# Reading a nanobody interface on thioredoxin

The target is thioredoxin from Thermoplasmata, and the binder is a 115-residue nanobody.

Target sequence: MNEGSTIPELTDEGFEDFLKERDLVIVDFWGPACAPCKMIAPVLEQLASEMRDKVTFAKMDVTKNMKTSMELGIRSIPTLAFYRKGKLVKMKAGFMPKPRLIAEIREIS

Starting design: QVQLQESGGGLVQAGGSLRLSCAVSGITVSDVVMYWYRQAPGKQRELVAIIFLDDFKIYADSAKGRFTISRDNTKNTVYLQMDNLKPEDTAVYYCNARDDDDEYWGQGTQVTVSS

The two are predicted to dock like this:
Amino acid sequence: MNEGSTIPELTDEGFEDFLKERDLVIVDFWGPACAPCKMIAPVLEQLASEMRDKVTFAKMDVTKNMKTSMELGIRSIPTLAFYRKGKLVKMKAGFMPKPRLIAEIREIS
Amino acid sequence: QVQLQESGGGLVQAGGSLRLSCAVSGITVSDVVMYWYRQAPGKQRELVAIIFLDDFKIYADSAKGRFTISRDNTKNTVYLQMDNLKPEDTAVYYCNARDDDDEYWGQGTQVTVSS
Repeated sequence: MNEGSTIPELTDEGFEDFLKERDLVIVDFWGPACAPCKMIAPVLEQLASEMRDKVTFAKMDVTKNMKTSMELGIRSIPTLAFYRKGKLVKMKAGFMPKPRLIAEIREIS
Repeated sequence: QVQLQESGGGLVQAGGSLRLSCAVSGITVSDVVMYWYRQAPGKQRELVAIIFLDDFKIYADSAKGRFTISRDNTKNTVYLQMDNLKPEDTAVYYCNARDDDDEYWGQGTQVTVSS
């Protein structure tokens, strides 16, 4: 259900399958009642549109998907996890303005 | 040496409340993710609650609305406030701390809820 959002929601069950079919994926680990999560969401929506040929964005609600967040060692939200060809490359915690997020993406491209 | 020690368990009537404590030494509770788990006889250990470094809290479905995890940094202690207890909450409760590559467990405290 992506009314008002182009970024798919992942679940514990679908996480690995989503990642293995894609080259560069950024996963936003978020939760309800999280102000900095709400601040980064529009940045991610803009970049998902602007970089659709190069990067796939996804998000995961840590309150509904505890298995994945625990296995990855998520320690705070929001956390962006950067994947290349199904492998975790890095994680960045906290709000990140658009220019910094672009730079982080280019570092691993 | 990292040590986690649970306390506050006991026997309580259904509908009652208990506050569990997890006293921590050897690490600072605000530097690690803290967890509460429980294990009922004959069942697998299950997650109850999580508190992140930023105080974001996550609860298992069985705990939502009844249990509250919290942290007191001055006492280096994590709590689990358990309200409206039910017989199915009867279990040994464990606190757990996780850092990058390290994981620490307490010995557990028994909670028994009578009908």

Residues are numbered sequentially along each chain, without an antibody numbering scheme. The nanobody lays its CDR2 loop across target loops that include Gly31, Val62, Thr63 and Ile74 through Ile77. Residues from all three CDRs meet the target's Arg75, while binder Tyr35, Leu47, Ile50 and Ile58 cover the helical Met66 and Met70.

All structures and outcomes here are computed, with no experimental confirmation. Each trial modifies the baseline, meaning the best design so far, and every substitution is in the binder.

1. Is binding preserved when leucine 53 goes to tryptophan? No, it is predicted to fall sharply. Leu53 in CDR2 packs against the target's Arg75, and their backbones share a hydrogen bond. The variant has no reliable placement on the target, perhaps because the bulky indole cannot fit where the backbones meet.

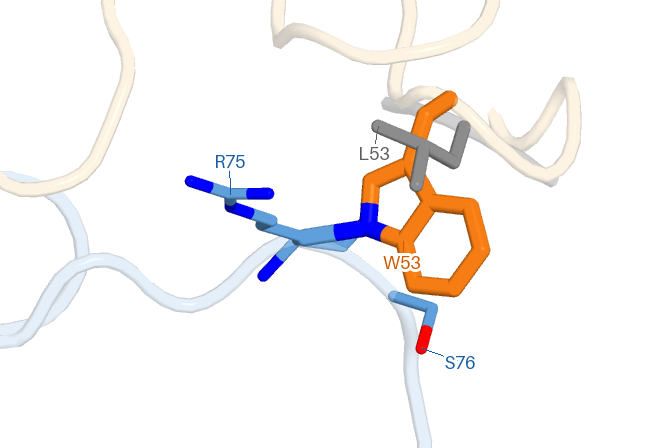
Leucine 53 to tryptophan near target Arg75 and Ser76, with old side chains gray, new ones orange and target residues blue throughout the close-ups. The close-ups each come from a single predicted structure, whose polar contacts are dashed; the text follows the consensus of the predictions, so the two can differ.

2. Is arginine 98 to glycine favourable or unfavourable? Strongly unfavourable for predicted binding. Arg98 in CDR3 only grazes the target's Met70, so its contacts do not explain why the modelled complex becomes uncertain. Glycine may make the loop too flexible.

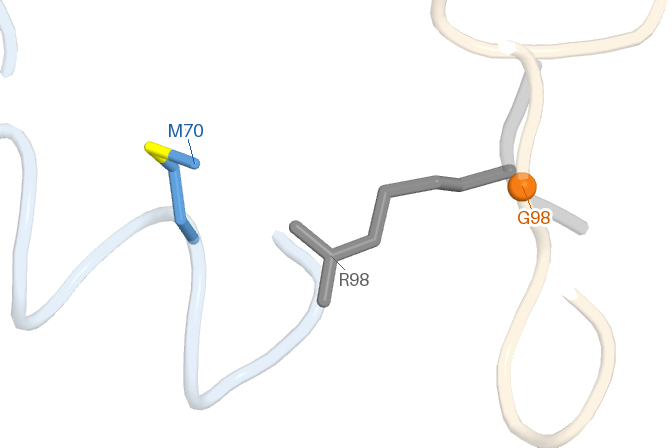
Arginine 98 to glycine, overlaid on the earlier design's pose, near target Met70.

3. Does tyrosine 35 to phenylalanine, with aspartate 54 to glycine, outperform the baseline? No, predicted binding is far weaker. Phe35 in CDR1 still rests on the target's Met70. In CDR2, Asp54 lies against target Ser76 and hydrogen bonds to the Ile77 backbone, whereas glycine makes no lasting contact. That loss is a plausible cause, though the pair does not isolate it.

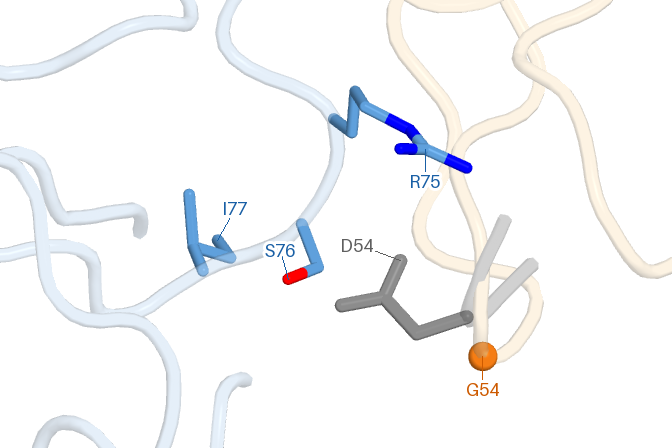
Aspartate 54 to glycine near target Arg75, Ser76 and Ile77.

4. Suppose we change phenylalanine 56 to methionine and aspartate 100 to leucine: is binding predicted to drop? Yes, steeply. Phe56 in CDR2 nestles among target Gly31, Val62, Thr63 and Ile77, while Asp100 in CDR3 forms a salt bridge with Arg75. Both a ring and a charge disappear, and either could account for the uncertain docking.

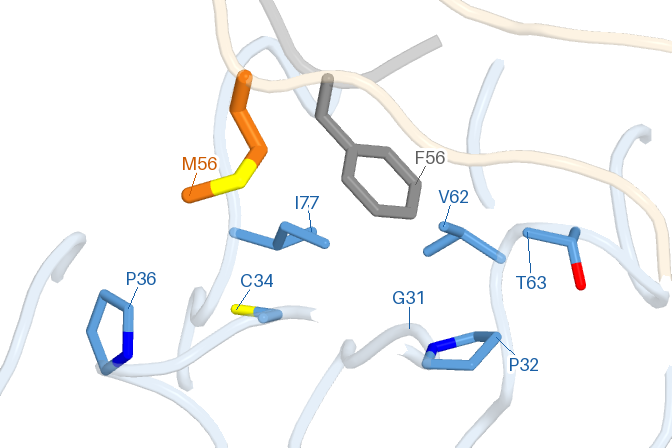
Phenylalanine 56 to methionine among target Gly31, Val62, Thr63 and Ile77.

5. Does isoleucine 50 to valine improve on the baseline? No, predicted binding declines greatly. Ile50 in CDR2 leans on the target's Met70, and with valine the complex cannot be modelled with confidence. The contacts alone do not explain so large an effect from one carbon.

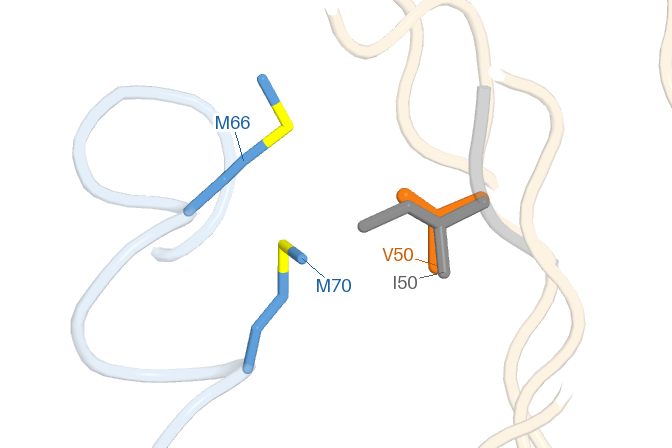
Isoleucine 50 to valine near target Met66 and Met70.

6. Does binding survive valine 33 to threonine plus aspartate 99 to glutamate? No, it is predicted to be much reduced. Val33 in CDR1 presses against the target's Arg75, which Asp99 in CDR3 merely brushes. The variant finds no convincing pose. A hydroxyl may suit that packing less than a methyl does, but the longer glutamate could also be responsible.

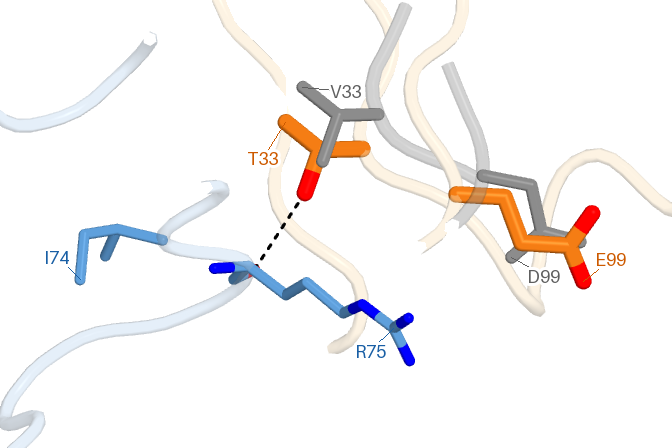
Valine 33 to threonine and aspartate 99 to glutamate near target Ile74 and Arg75.

7. Does leucine 53 to valine help or hurt? It helps predicted binding, and this variant becomes the baseline. Val53 keeps both the backbone hydrogen bond and the packing with target Arg75. Binder Asp100 loses its salt bridge to that arginine, so the contacts offer no obvious source for the gain. Alongside the tryptophan result, it suggests that a compact side chain fits best.

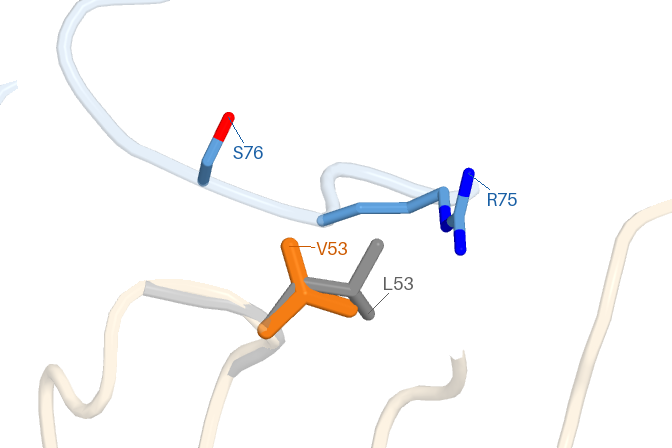
Leucine 53 to valine near target Arg75 and Ser76.

8. Does valine 32 to isoleucine, with phenylalanine 56 to tyrosine, beat the baseline? Yes, predicted binding is stronger, and both substitutions are carried forward. Position 32 in CDR1 only skims the target's Arg75 either way. Tyr56 gives up packing with target Val62, retains Gly31, Thr63 and Ile77, and adds a hydrogen bond to the Pro32 backbone. A hydroxyl reaching an exposed loop backbone is an appealing explanation, although neither substitution is tested alone.

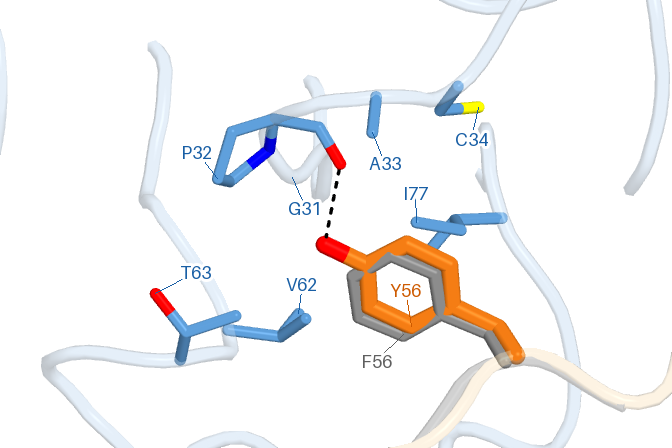
Phenylalanine 56 to tyrosine among target Gly31, Pro32, Val62, Thr63 and Ile77.

9. If we change isoleucine 32 to tyrosine, is binding predicted to drop? No, it stays about level, and the baseline keeps Ile32. Both side chains make only glancing contact with target Arg75, which suggests a peripheral position with room to spare.

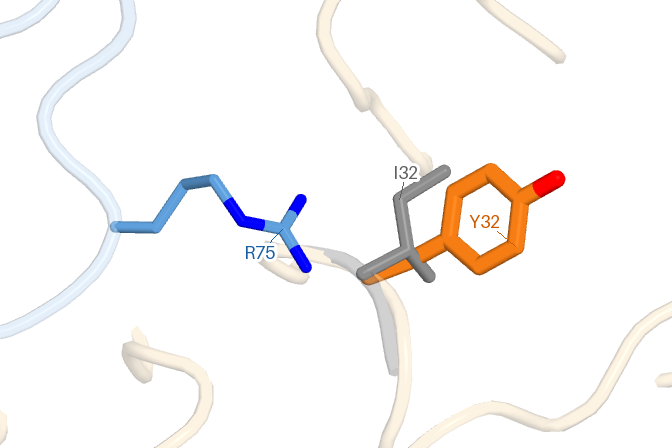
Isoleucine 32 to tyrosine near target Arg75.

10. Does lysine 57 to threonine improve binding? No, the prediction is on a par with the baseline, so Lys57 stays. Although position 57 is in CDR2, neither residue makes sustained contact with the target, which probably explains why the charge is dispensable.

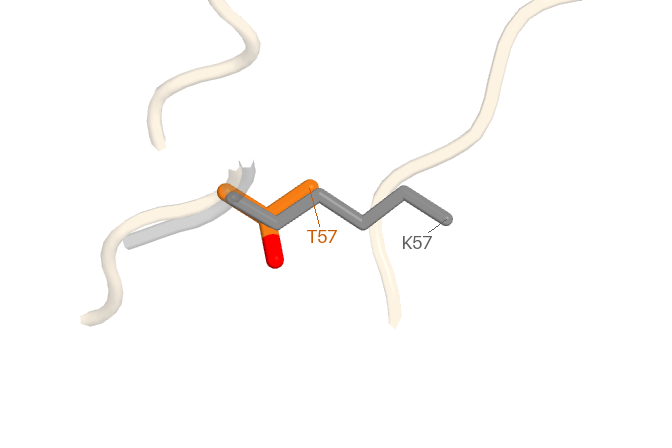
Lysine 57 to threonine, with no target residue close enough to draw.

11. Is binding preserved with aspartate 54 to proline? No, it is predicted to weaken greatly. Proline loses the contact with target Ser76 and the hydrogen bond to Ile77. Its neighbours shift too: binder Phe52 trades target Ile74 for Val62 and Ile77, Ile50 settles against Met66, and Val53 stops packing against Arg75. As with glycine, the missing polar anchor is a likely problem, and proline may also distort the loop.

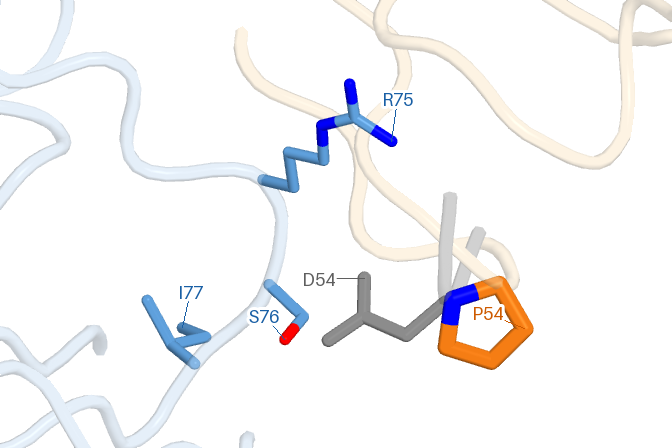
Aspartate 54 to proline near target Arg75, Ser76 and Ile77.

12. Is aspartate 31 to serine, with tyrosine 56 to alanine, favourable or unfavourable? Very unfavourable for predicted binding. Asp31 in CDR1 uses its backbone to hydrogen bond with target Arg75, which serine could in principle also do. Alanine cannot replace the packing of Tyr56 or its bond to target Pro32. That makes alanine the likelier, though unproven, reason that no dependable complex emerges.

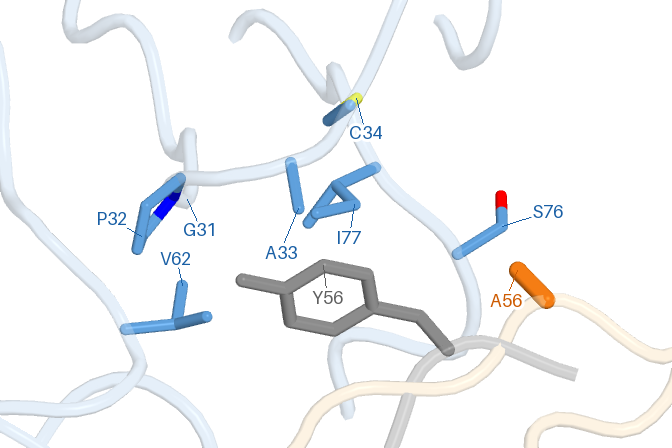
Tyrosine 56 to alanine near target Gly31, Pro32, Val62 and Ile77.

13. Does isoleucine 50 to threonine outperform the baseline? No, their predicted binding is alike, and Ile50 stays. By now it only grazes target Met66 and Met70. Threonine brushes Met66 alone, while binder Phe52 picks up target Val62. Valine is similar in size yet fares badly in the starting design, so tolerance here may depend on the surrounding interface.

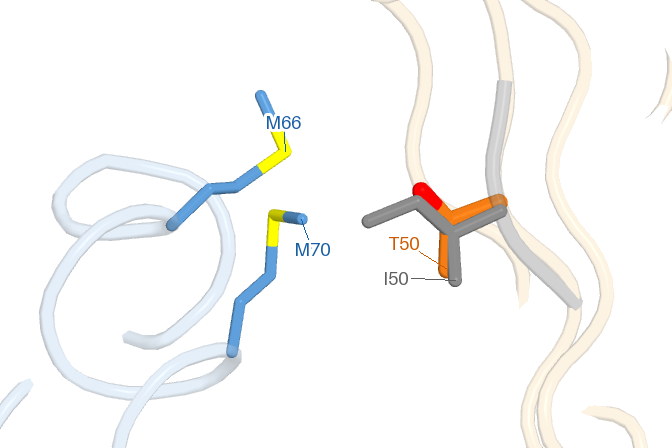
Isoleucine 50 to threonine near target Met66 and Met70.

14. Suppose we introduce valine 33 to glutamate and aspartate 54 to asparagine: is binding predicted to drop? Yes, heavily. Glutamate might seem a natural partner for target Arg75, but it replaces a small nonpolar group packed against it. Asparagine removes the charge from the residue that hydrogen bonds to the target's Ile77 backbone. The variant has no trustworthy pose, and the effects cannot be separated.

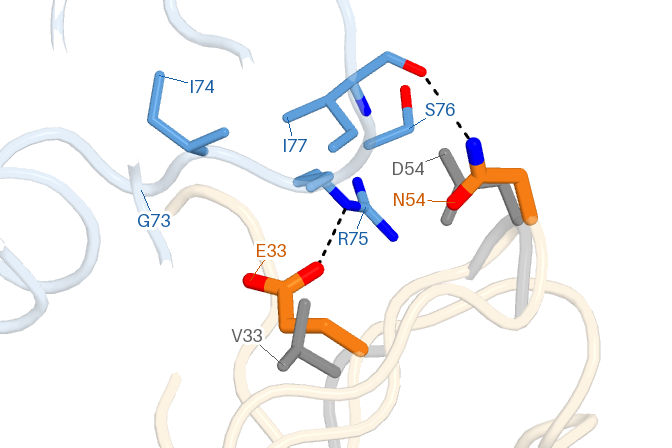
Valine 33 to glutamate and aspartate 54 to asparagine near target Arg75, Ser76 and Ile77.

15. Does aspartate 31 to glutamine, with isoleucine 50 to methionine, improve binding? No, it is predicted to be comparable, and neither is kept. Gln31 retains the hydrogen bond to target Arg75, as expected for a bond made through the backbone. Met50 packs against target Met70, which isoleucine only skims, but the pair brings no net benefit.

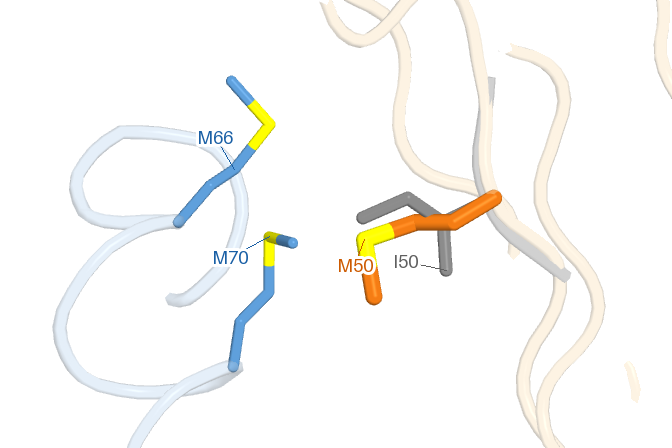
Isoleucine 50 to methionine near target Met66 and Met70.

16. Does binding hold up with phenylalanine 52 to leucine? Yes, it is essentially preserved in the prediction, though the baseline keeps Phe52. Leucine at this CDR2 position still covers target Arg75 and Ser76 but loses Ile74. New packing of binder Ile50, Tyr56 and Arg98 against target Met66, Val62 and Met70, respectively, may compensate.

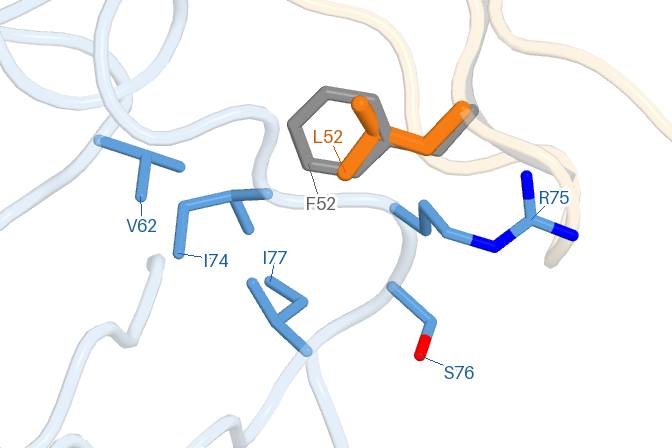
Phenylalanine 52 to leucine near target Ile74, Arg75 and Ser76.

17. Does tyrosine 56 to leucine help or hurt? It hurts predicted binding badly, so Tyr56 stays. Leucine has neither the flat ring that lies against target Gly31, Thr63 and Ile77 nor the hydroxyl to reach Pro32, and the docking becomes uncertain. This lone substitution suggests that hydrophobicity is not enough, consistent with the methionine and alanine variants.

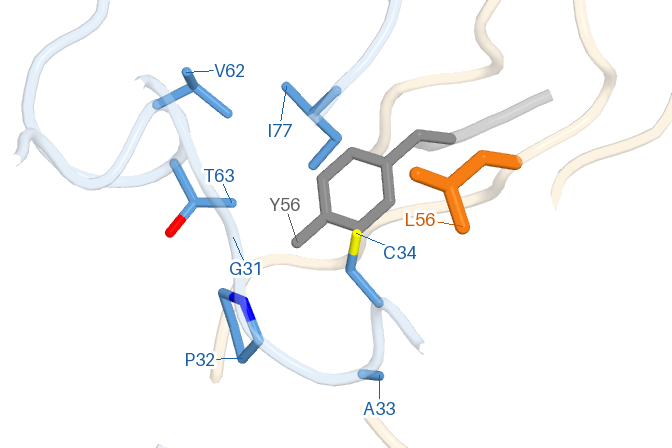
Tyrosine 56 to leucine among target Gly31, Pro32, Thr63 and Ile77.

The best design overall comes from trial 8, carrying valine 32 to isoleucine, leucine 53 to valine and phenylalanine 56 to tyrosine. It is predicted to bind better than the start, with a confidently modelled interface.

Final design: QVQLQESGGGLVQAGGSLRLSCAVSGITVSDIVMYWYRQAPGKQRELVAIIFVDDYKIYADSAKGRFTISRDNTKNTVYLQMDNLKPEDTAVYYCNARDDDDEYWGQGTQVTVSS

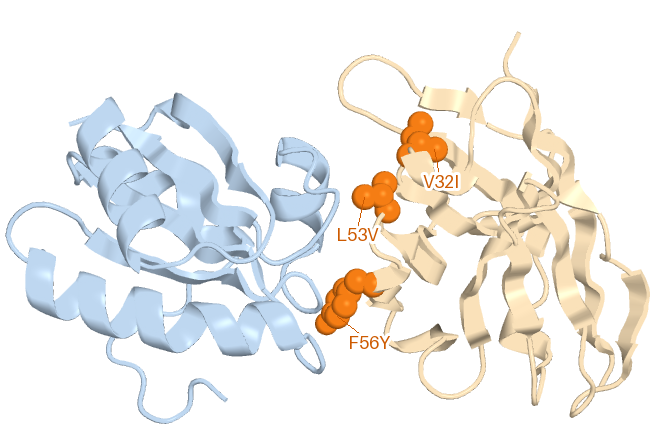
The final complex, with the target pale blue, the binder pale orange and side chains that differ from the start as orange spheres.

So what does this thioredoxin want? The predictions favor a CDR2 fitted closely to the target's Arg75 to Ile77 stretch. That means compact valine at binder position 53, aspartate at 54 to meet the Ile77 backbone, and an aromatic ring at 56, with tyrosine able to reach target Pro32. Position 52 accepts either phenylalanine or leucine.

Around that core, the favored design holds target Arg75 with the backbone of binder residue 31 and the small, nonpolar Val33, and does without the Asp100 salt bridge. Binder Tyr35, Leu47 and Ile58 supply hydrophobic cover for the target's methionine patch. Binder positions 32 and 57 look permissive, while 50 appears to depend on context.

The predictions argue against tryptophan at binder position 53, proline at 54, leucine at 56, glycine at 98 and, at least in the starting design, valine at 50. Polar residues at 33, glycine or asparagine at 54, and methionine or alanine at 56 also look risky, though that evidence comes only from paired substitutions.